Substitutions in a minibinder against a Streptococcaceae DNA methyltransferase domain protein

The target is an N6 adenine-specific DNA methyltransferase N-terminal domain-containing protein from Streptococcaceae.

Target sequence: MNNSKLPIFQSNDINISNEVNMVWSIANTLRGAYRADKYRDVIIPLFVIARLEAALLPTKQSVVEAYAKNQNTPKQVLESISGYKYYNASKFTLKNLLDEPDNIKTNFESYLEGYSNRVQDILKSLNLAPKSI

Starting binder: DKIDKLFDKFDNFLNKILQEYEDDDDDDGALEAAKEVIDKFEKLLKKYGGDDADDAEGFPKMFNKMDDKKKKKVYKAFDVITFLLIKEIN

The predicted pose of the binder on its target:
């Protein structure tokens, strides 16, 4: 067994249908905000981002509250709350982006900016969070 | 049958990647490995679904037509990419 491999991916049942529906809803809503020839470059990133988010969801509210109380909270404290070497301090989740479809580009950018800087850098390096989303 | 062999070849590649990064202290090149997995995955999906692989309405249709073995390999690809990113984060 690989001790540090795939801890996020031990969902027993397929949450993939729900994940696919969410990803397609976000991608369709974003479709009006950027060129069609970039559409496919969003699908795989959204699936990967959804998995990164899923690991954080149980502690997300606590991270968001700690950050809101003190925007200078050290990253190590937020990581301790999340239980991972990364976090997302924005109020957004992928699902609640769909609550304001007319604002989805701005809100999605805010959502991505809520990730730890290292996560943002990694996603940018892979073209998983292009500026024109 | 030819498509099944392409999925098997891709799965073998995923297994090679997982073996390469099996040890916690071997995180060198994880980002480049993630790029390679993404590239091969996109090419596989294009060969399987053609234009549907890039289309918002087509992707669910393509995915729903896959048998369980192919679906598992698609899920595994996302898992491997995410695993490599967590390696890079740490």
């Amino acid at each position: 067994m690989n001790n540090s491999k795939l801890p996020i991916f031990q969902s027993n049942d397929i949450n993939i249908s729900n994940e696919v529906n969410m990803v397609w809803s976000i991608a369709n809503t974003l479709r009006g905000a950027y060129r069609a020839d970039k559409y496919r470059d969003v699908i795989i990133p959204l699936f990967v981002i959804a998995r990164l988010e899923a690991a954080l969801l149980p502690t997300k509210q606590s991270v968001v509250e700690a950050y809101a109380k003190n925007q200078n909270t050290p990253k190590q404290v937020l990581e301790s709350i999340s239980g991972y070497k990364y976090y997302n301090a924005s109020k957004f989740t992928l699902k609640n982006l769909l609550d304001e479809p007319d604002n989805i580009k701005t809100n999605f950018e805010s959502y991505l900016e809520g990730y730890s800087n290292r996560v943002q850098d990694i996603l940018k390096s892979l073209n998983l969070a292009p500026k024109s989303i | 049958d030819k498509i099944d062999k392409l999925f098997d070849k891709f799965d073998n590649f995923l297994n090679k990647i997982l073996q390469e990064y099996e040890d916690d202290d071997d995180d060198d090149g994880a980002l480049e490995a993630a790029k390679e997995v993404i590239d091969k995955f996109e090419k596989l999906l294009k060969k399987y679904g053609g234009d549907d692989a890039d289309d918002a309405e087509g992707f669910p249709k393509m995915f729903n037509k896959m048998d369980d073995k192919k679906k598992k390999k698609v899920y595994k690809a996302f898992d491997v990419i995410t695993f490599l990113l967590i390696k890079e984060i740490n």

All structures and outcomes here are computed predictions, untested by experiment.

The first step substitutes Q to G at position 19, I to F at position 38 and T to Y at position 82. Predicted affinity is about unchanged, so the starting design remains the running best. In helix 2, F38 adds target I44 to its contact with L128, and in helix 4, Y82 reaches target R51 as well as L52. Position 19 has no stable partner. Extra contacts alone do not guarantee a gain.

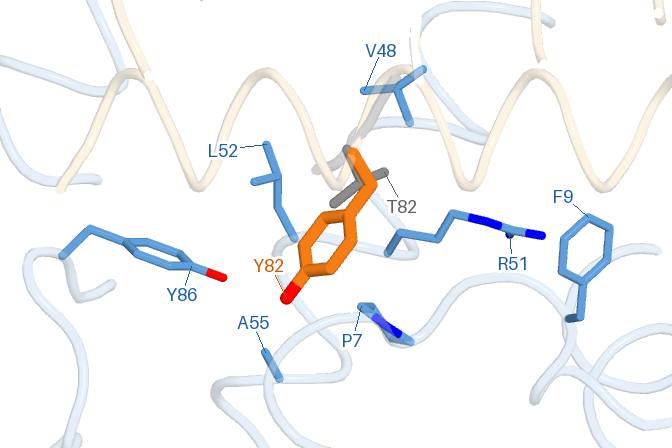
T to Y at position 82, with the old side chain gray, the new one orange and target residues, including R51 and L52, blue. Here and below, any dashes link polar atoms that lie close in one sampled model; only those that persist from model to model count as bonds in the text.

The next step combines D to I at position 55, F to Q at position 78, F to D at position 83 and N to D at position 90. Predicted affinity decreases sharply. In helix 4, F78 lies against target I44, F47 and R51, whereas Q78 keeps only F47. D83 merely grazes target L6, where F83 packed, and the binder shifts. Trading two aromatic rings for polar groups probably costs hydrophobic burial, though neither change is isolated.

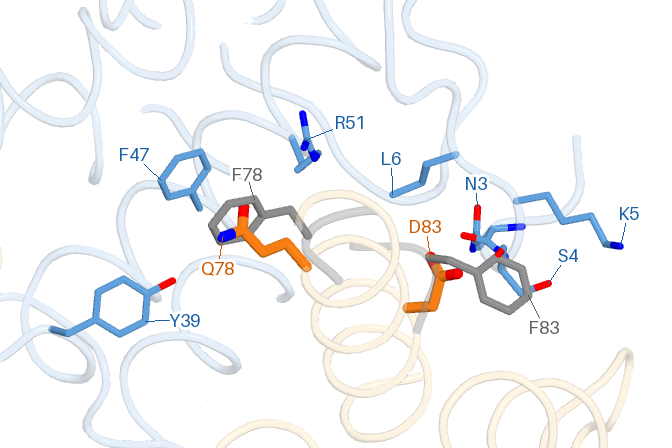
F to Q at position 78 and F to D at position 83, with target L6, F47 and R51.

With L to E at position 85 alone, predicted affinity decreases steeply. L85, in helix 4, rests on target L126, while the variant cannot be placed reliably on the target. A carboxylate is costly to strip of water, which likely makes it a poor match for this nonpolar patch.

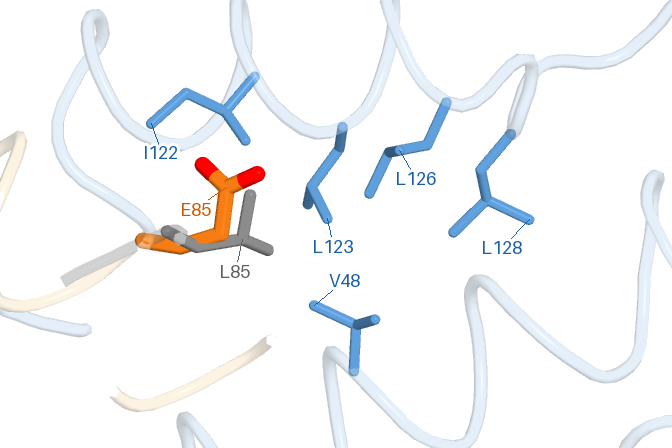
L to E at position 85, with target V48, I122 and L126.

Substituting E to H at position 22, K to Q at position 35, F to V at position 63 and L to Q at position 85 greatly decreases predicted affinity. The binder shifts, Q85 meets target I122 instead of L126, and binder E88 loses its salt bridge to target R118. New contacts, such as V63 on target V20, do not compensate. A polar group at 85 is again a plausible cause.

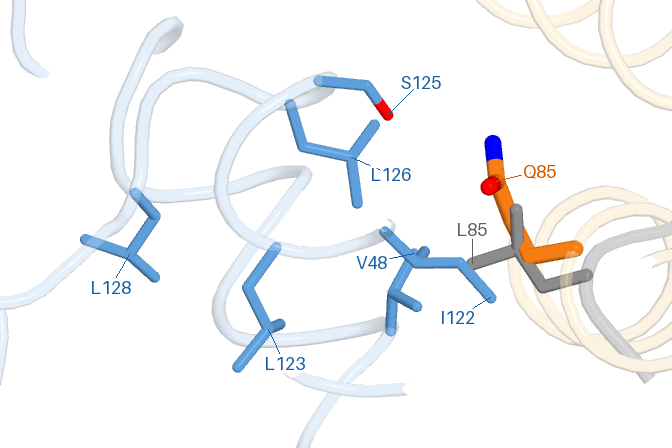
L to Q at position 85, with target I122 and L126.

At the binder's C terminus, N to T at position 90 decreases predicted affinity. T90 packs against target K85, which N90 only brushes, so the contacts do not explain the loss.

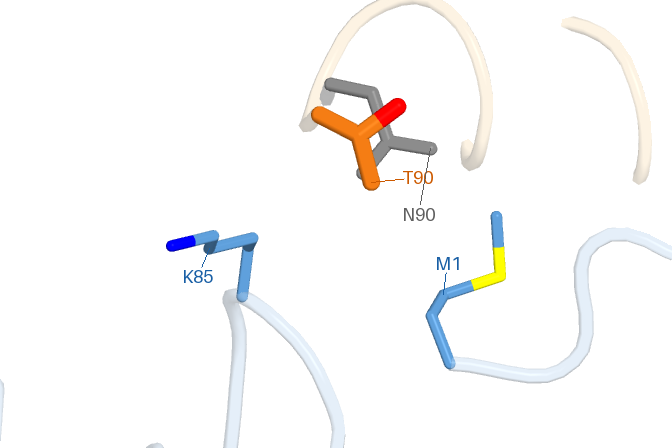
N to T at position 90, with target M1 and K85.

Next come E to W at position 22, K to L at position 35, A to I at position 56 and E to V at position 88, and predicted affinity decreases. W22 gains target K5. Loop residue 56 leaves target Y39 for R31 and V42 and forms a backbone hydrogen bond with target W24. However, two salt bridges disappear, binder D54 to target R40 and binder E88 to target R118, which may outweigh the new packing.

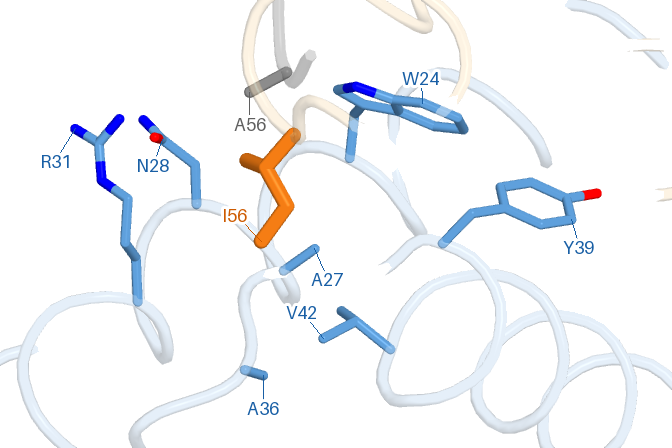
A to I at position 56, with target W24, R31, Y39 and V42.

Y to F at position 21, L to I at position 31 and L to R at position 85 together bring a large decrease in predicted affinity. Binder L31 and L85 both cover target L126 in the running best, but no dependable binding mode emerges for the variant. Positive charge at 85 seems no more welcome than negative, although the other substitutions may contribute.

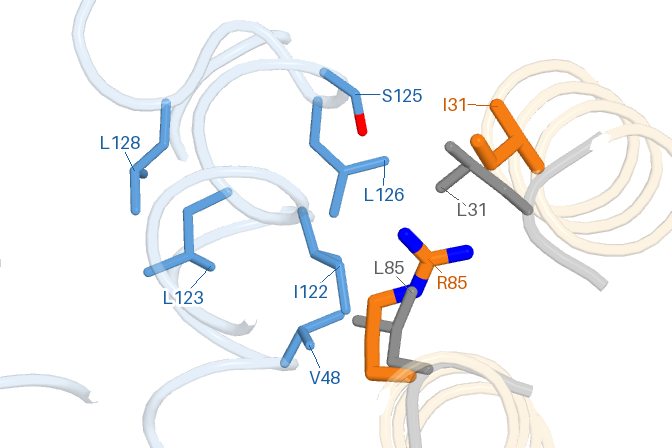
L to R at position 85 and L to I at position 31, with target I122 and L126.

After D to G at position 55, A to I at position 56 and E to K at position 88, predicted affinity decreases. I56 moves from target Y39 to W24, and binder D54 again loses target R40. K88 gives up both the salt bridge and the backbone hydrogen bond to target R118, perhaps because the two positive charges repel.

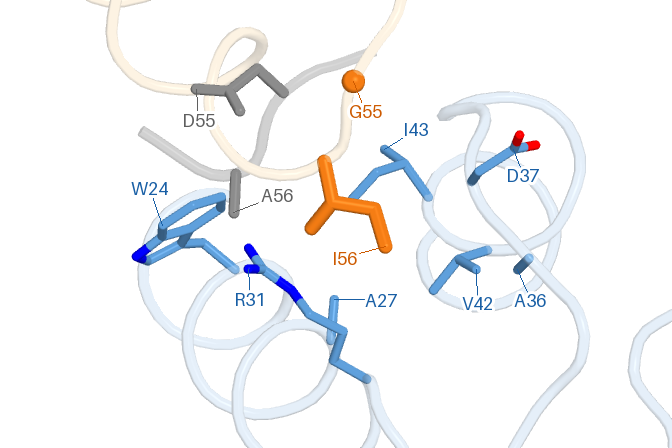
A to I at position 56 and D to G at position 55, with target W24 and D37.

This step makes D to N at position 24, L to A at position 31, T to K at position 82 and L to F at position 85. Predicted affinity decreases markedly. F85 reaches target V48 and I122 besides L126, but the small A31 nearly loses target L126, and K82 puts a positive charge beside target R51. Lost packing, repulsion or the ring's bulk could each be responsible.

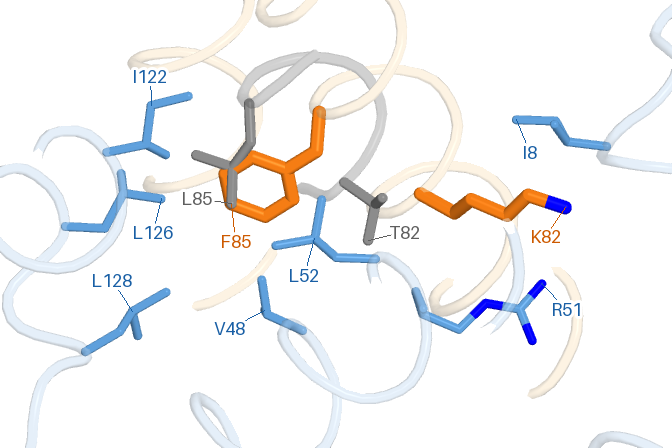
L to F at position 85 and T to K at position 82, with target V48, R51, I122 and L126.

D to F at position 79 leaves predicted affinity about level and is not kept. This helix 4 residue exchanges its salt bridge with target R51 for packing on target I8 and R51, while retaining F9. The two kinds of interaction appear to be worth about the same here.

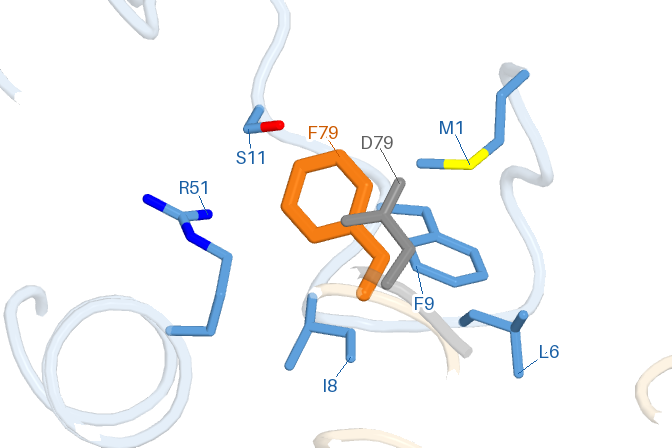
D to F at position 79, with target I8, F9 and R51.

With L to E at position 18, E to T at position 22, D to Q at position 24 and I to Y at position 89, predicted affinity decreases. I89, ending helix 4, nestles among target K85, Y86, V119 and I122. Y89 lies instead against target R118, D121 and I122, and the binder shifts, with its E18 meeting target L6. Tyrosine may be too large for the original niche.

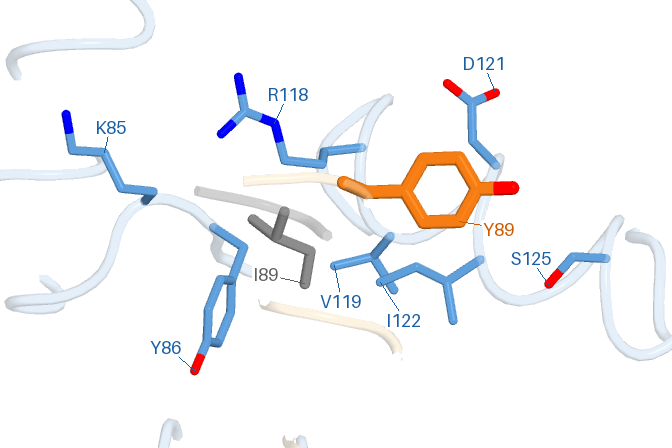
I to Y at position 89, with target Y86, R118, V119 and I122.

For Y to M at position 75, predicted affinity increases, and this variant becomes the running best. In helix 4, M75 keeps the contact with target I16 and adds F47. A flexible, nonpolar side chain probably fits between these hydrophobic residues better than a rigid ring bearing a hydroxyl.

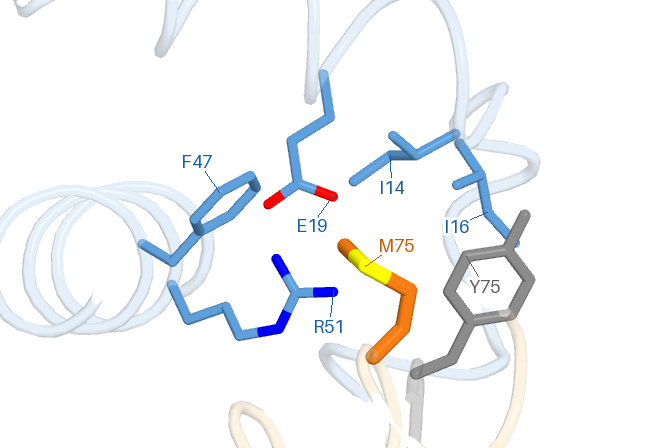
Y to M at position 75, with target I16 and F47.

On that background, L to F at position 31, F to K at position 59 and L to E at position 85 decrease predicted affinity drastically. No reliable complex is predicted. In the running best, F59 in helix 3 sits on target I43 and F47, so the step introduces charge at two hydrophobic patches. E85 was damaging alone and may suffice to explain this.

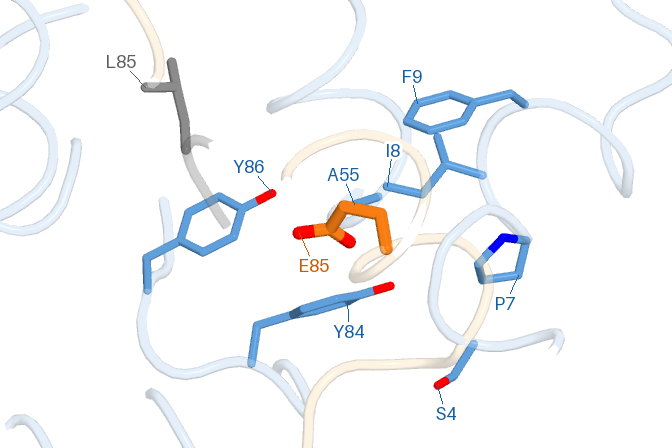
L to E at position 85, overlaid on the earlier design's pose, with target I8, F9 and Y86.

The following step takes L to Q at position 31, E to A at position 57 and F to G at position 78. Predicted affinity decreases strongly. Q31 still touches target L126 and adds a hydrogen bond to S125, while position 57 had little contact to lose. G78 abandons almost all packing on target I44, F47 and R51, making the missing ring the likeliest cause.

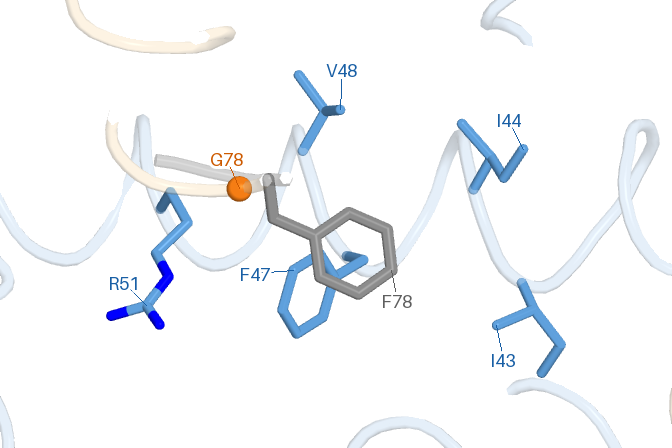
F to G at position 78, with target I44, F47 and R51.

Combining D to P at position 55, L to I at position 85 and E to A at position 88 increases predicted affinity, and all three join the running best. Loop residue P55 settles against target D37, K38 and Y39, whereas aspartate only skimmed the surface. I85 stays aliphatic and covers target I122 as well as L126. A88 keeps the backbone hydrogen bond to target R118 without the salt bridge, which suggests that bridge is dispensable. The credit cannot be divided among them.

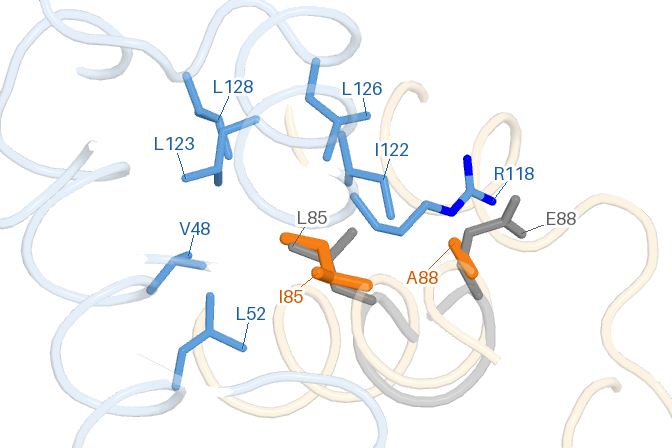
L to I at position 85 and E to A at position 88, with target R118, I122 and L126.

Then come E to Q at position 22, A to L at position 53, F to M at position 63 and K to E at position 87. Predicted affinity holds roughly steady, and the running best stands. In helix 3, M63 retains target V20 but loses I16. The other three positions hardly meet the target, which may explain their tolerance.

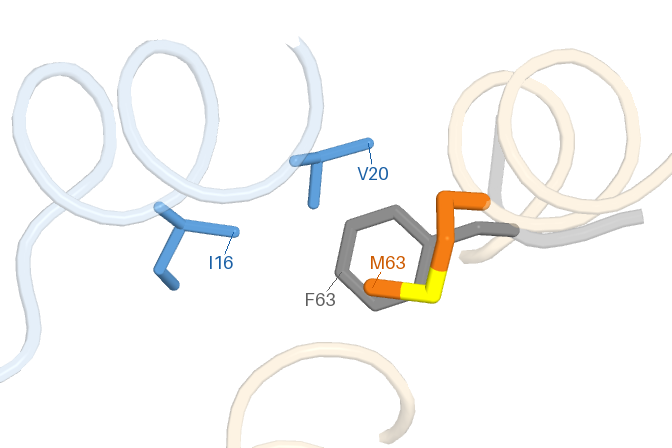
F to M at position 63, with target I16 and V20.

With D to S at position 1, K to E at position 46, A to V at position 56 and I to K at position 86, predicted affinity increases, and all four are carried forward. Where alanine made only glancing contacts, V56 packs against target A27, R31 and V42 and forms a backbone hydrogen bond with W24. E46 closes onto target Y39, K86 keeps target L52, and S1 has no stable partner. Valine may fill the space well, but it is not tested alone, and isoleucine here accompanied decreases in other combinations.

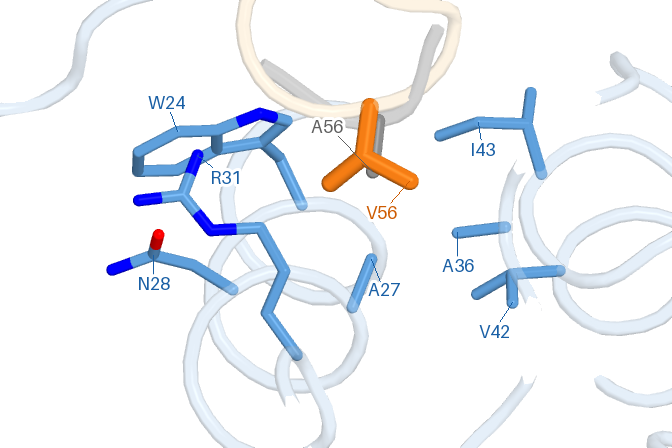
A to V at position 56, with target W24, A27, R31 and V42.

Another step introduces F to W at position 41, P to W at position 55 and F to W at position 59. Predicted affinity decreases sharply. W41 still meets target I44, but W55 keeps only target Y39, and W59 trades target Y39 and I43 for F9 and W24. Binder I38 and E46 also lose contacts, suggesting that the larger rings crowd a closely fitted region.

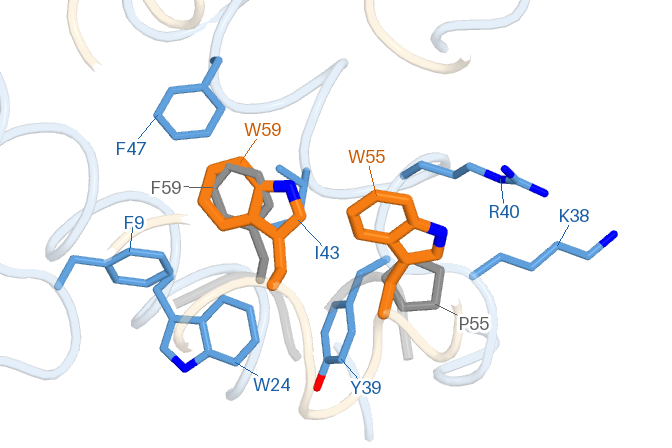
P to W at position 55 and F to W at position 59, with target W24, Y39, I43 and F47.

Substituting F to D at position 63, F to M at position 78 and A to L at position 88 greatly decreases predicted affinity. The variant's placement on the target is uncertain. D63 brings charge where phenylalanine covered target I16 and V20, and M78 removes the ring from target I44, F47 and R51. Either could be costly, and L88 cannot be excluded.

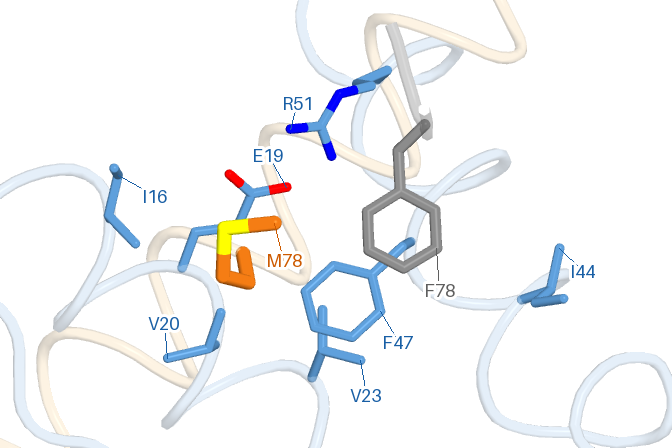
F to M at position 78, overlaid on the earlier design's pose, with target I44, F47 and R51.

The best design overall carries S1, E46, P55, V56, M75, I85, K86 and A88, and its predicted affinity is far above that of the start.

Final binder: SKIDKLFDKFDNFLNKILQEYEDDDDDDGALEAAKEVIDKFEKLLEKYGGDDADPVEGFPKMFNKMDDKKKKKVMKAFDVITFLIKKAIN

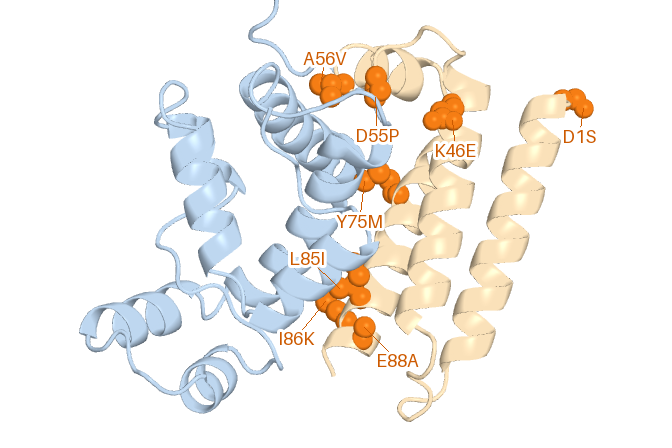
The whole final complex, with the target pale blue, the binder pale orange and side chains that differ from the start as orange spheres.

Against this target, the predictions favor a binder whose helix 4 presents a well-fitted hydrophobic face. That means flexible methionine at 75 for target I16 and F47, phenylalanine at 78 for target I44, F47 and R51, leucine or isoleucine at 85 for target L126, and isoleucine at 89 for the niche around target Y86 and V119. Binder L31 helps cover target L126, while F59 and F63 extend the nonpolar surface to target I43 and V20.

Around that core, the favored design has compact proline and valine at loop positions 55 and 56, and acidic residues facing the target's arginines: D39 and E42 with target R40, E57 with target R31, and D79 with target R51. The salt bridges at binder positions 79 and 88 appear replaceable. The predictions argue most clearly against charge or polarity at 85. From combined substitutions, they also disfavor losing the ring at 78, charge at 59 or 63, lysine at 82 or 88 beside target arginines, and oversized rings at 55, 59 or 89.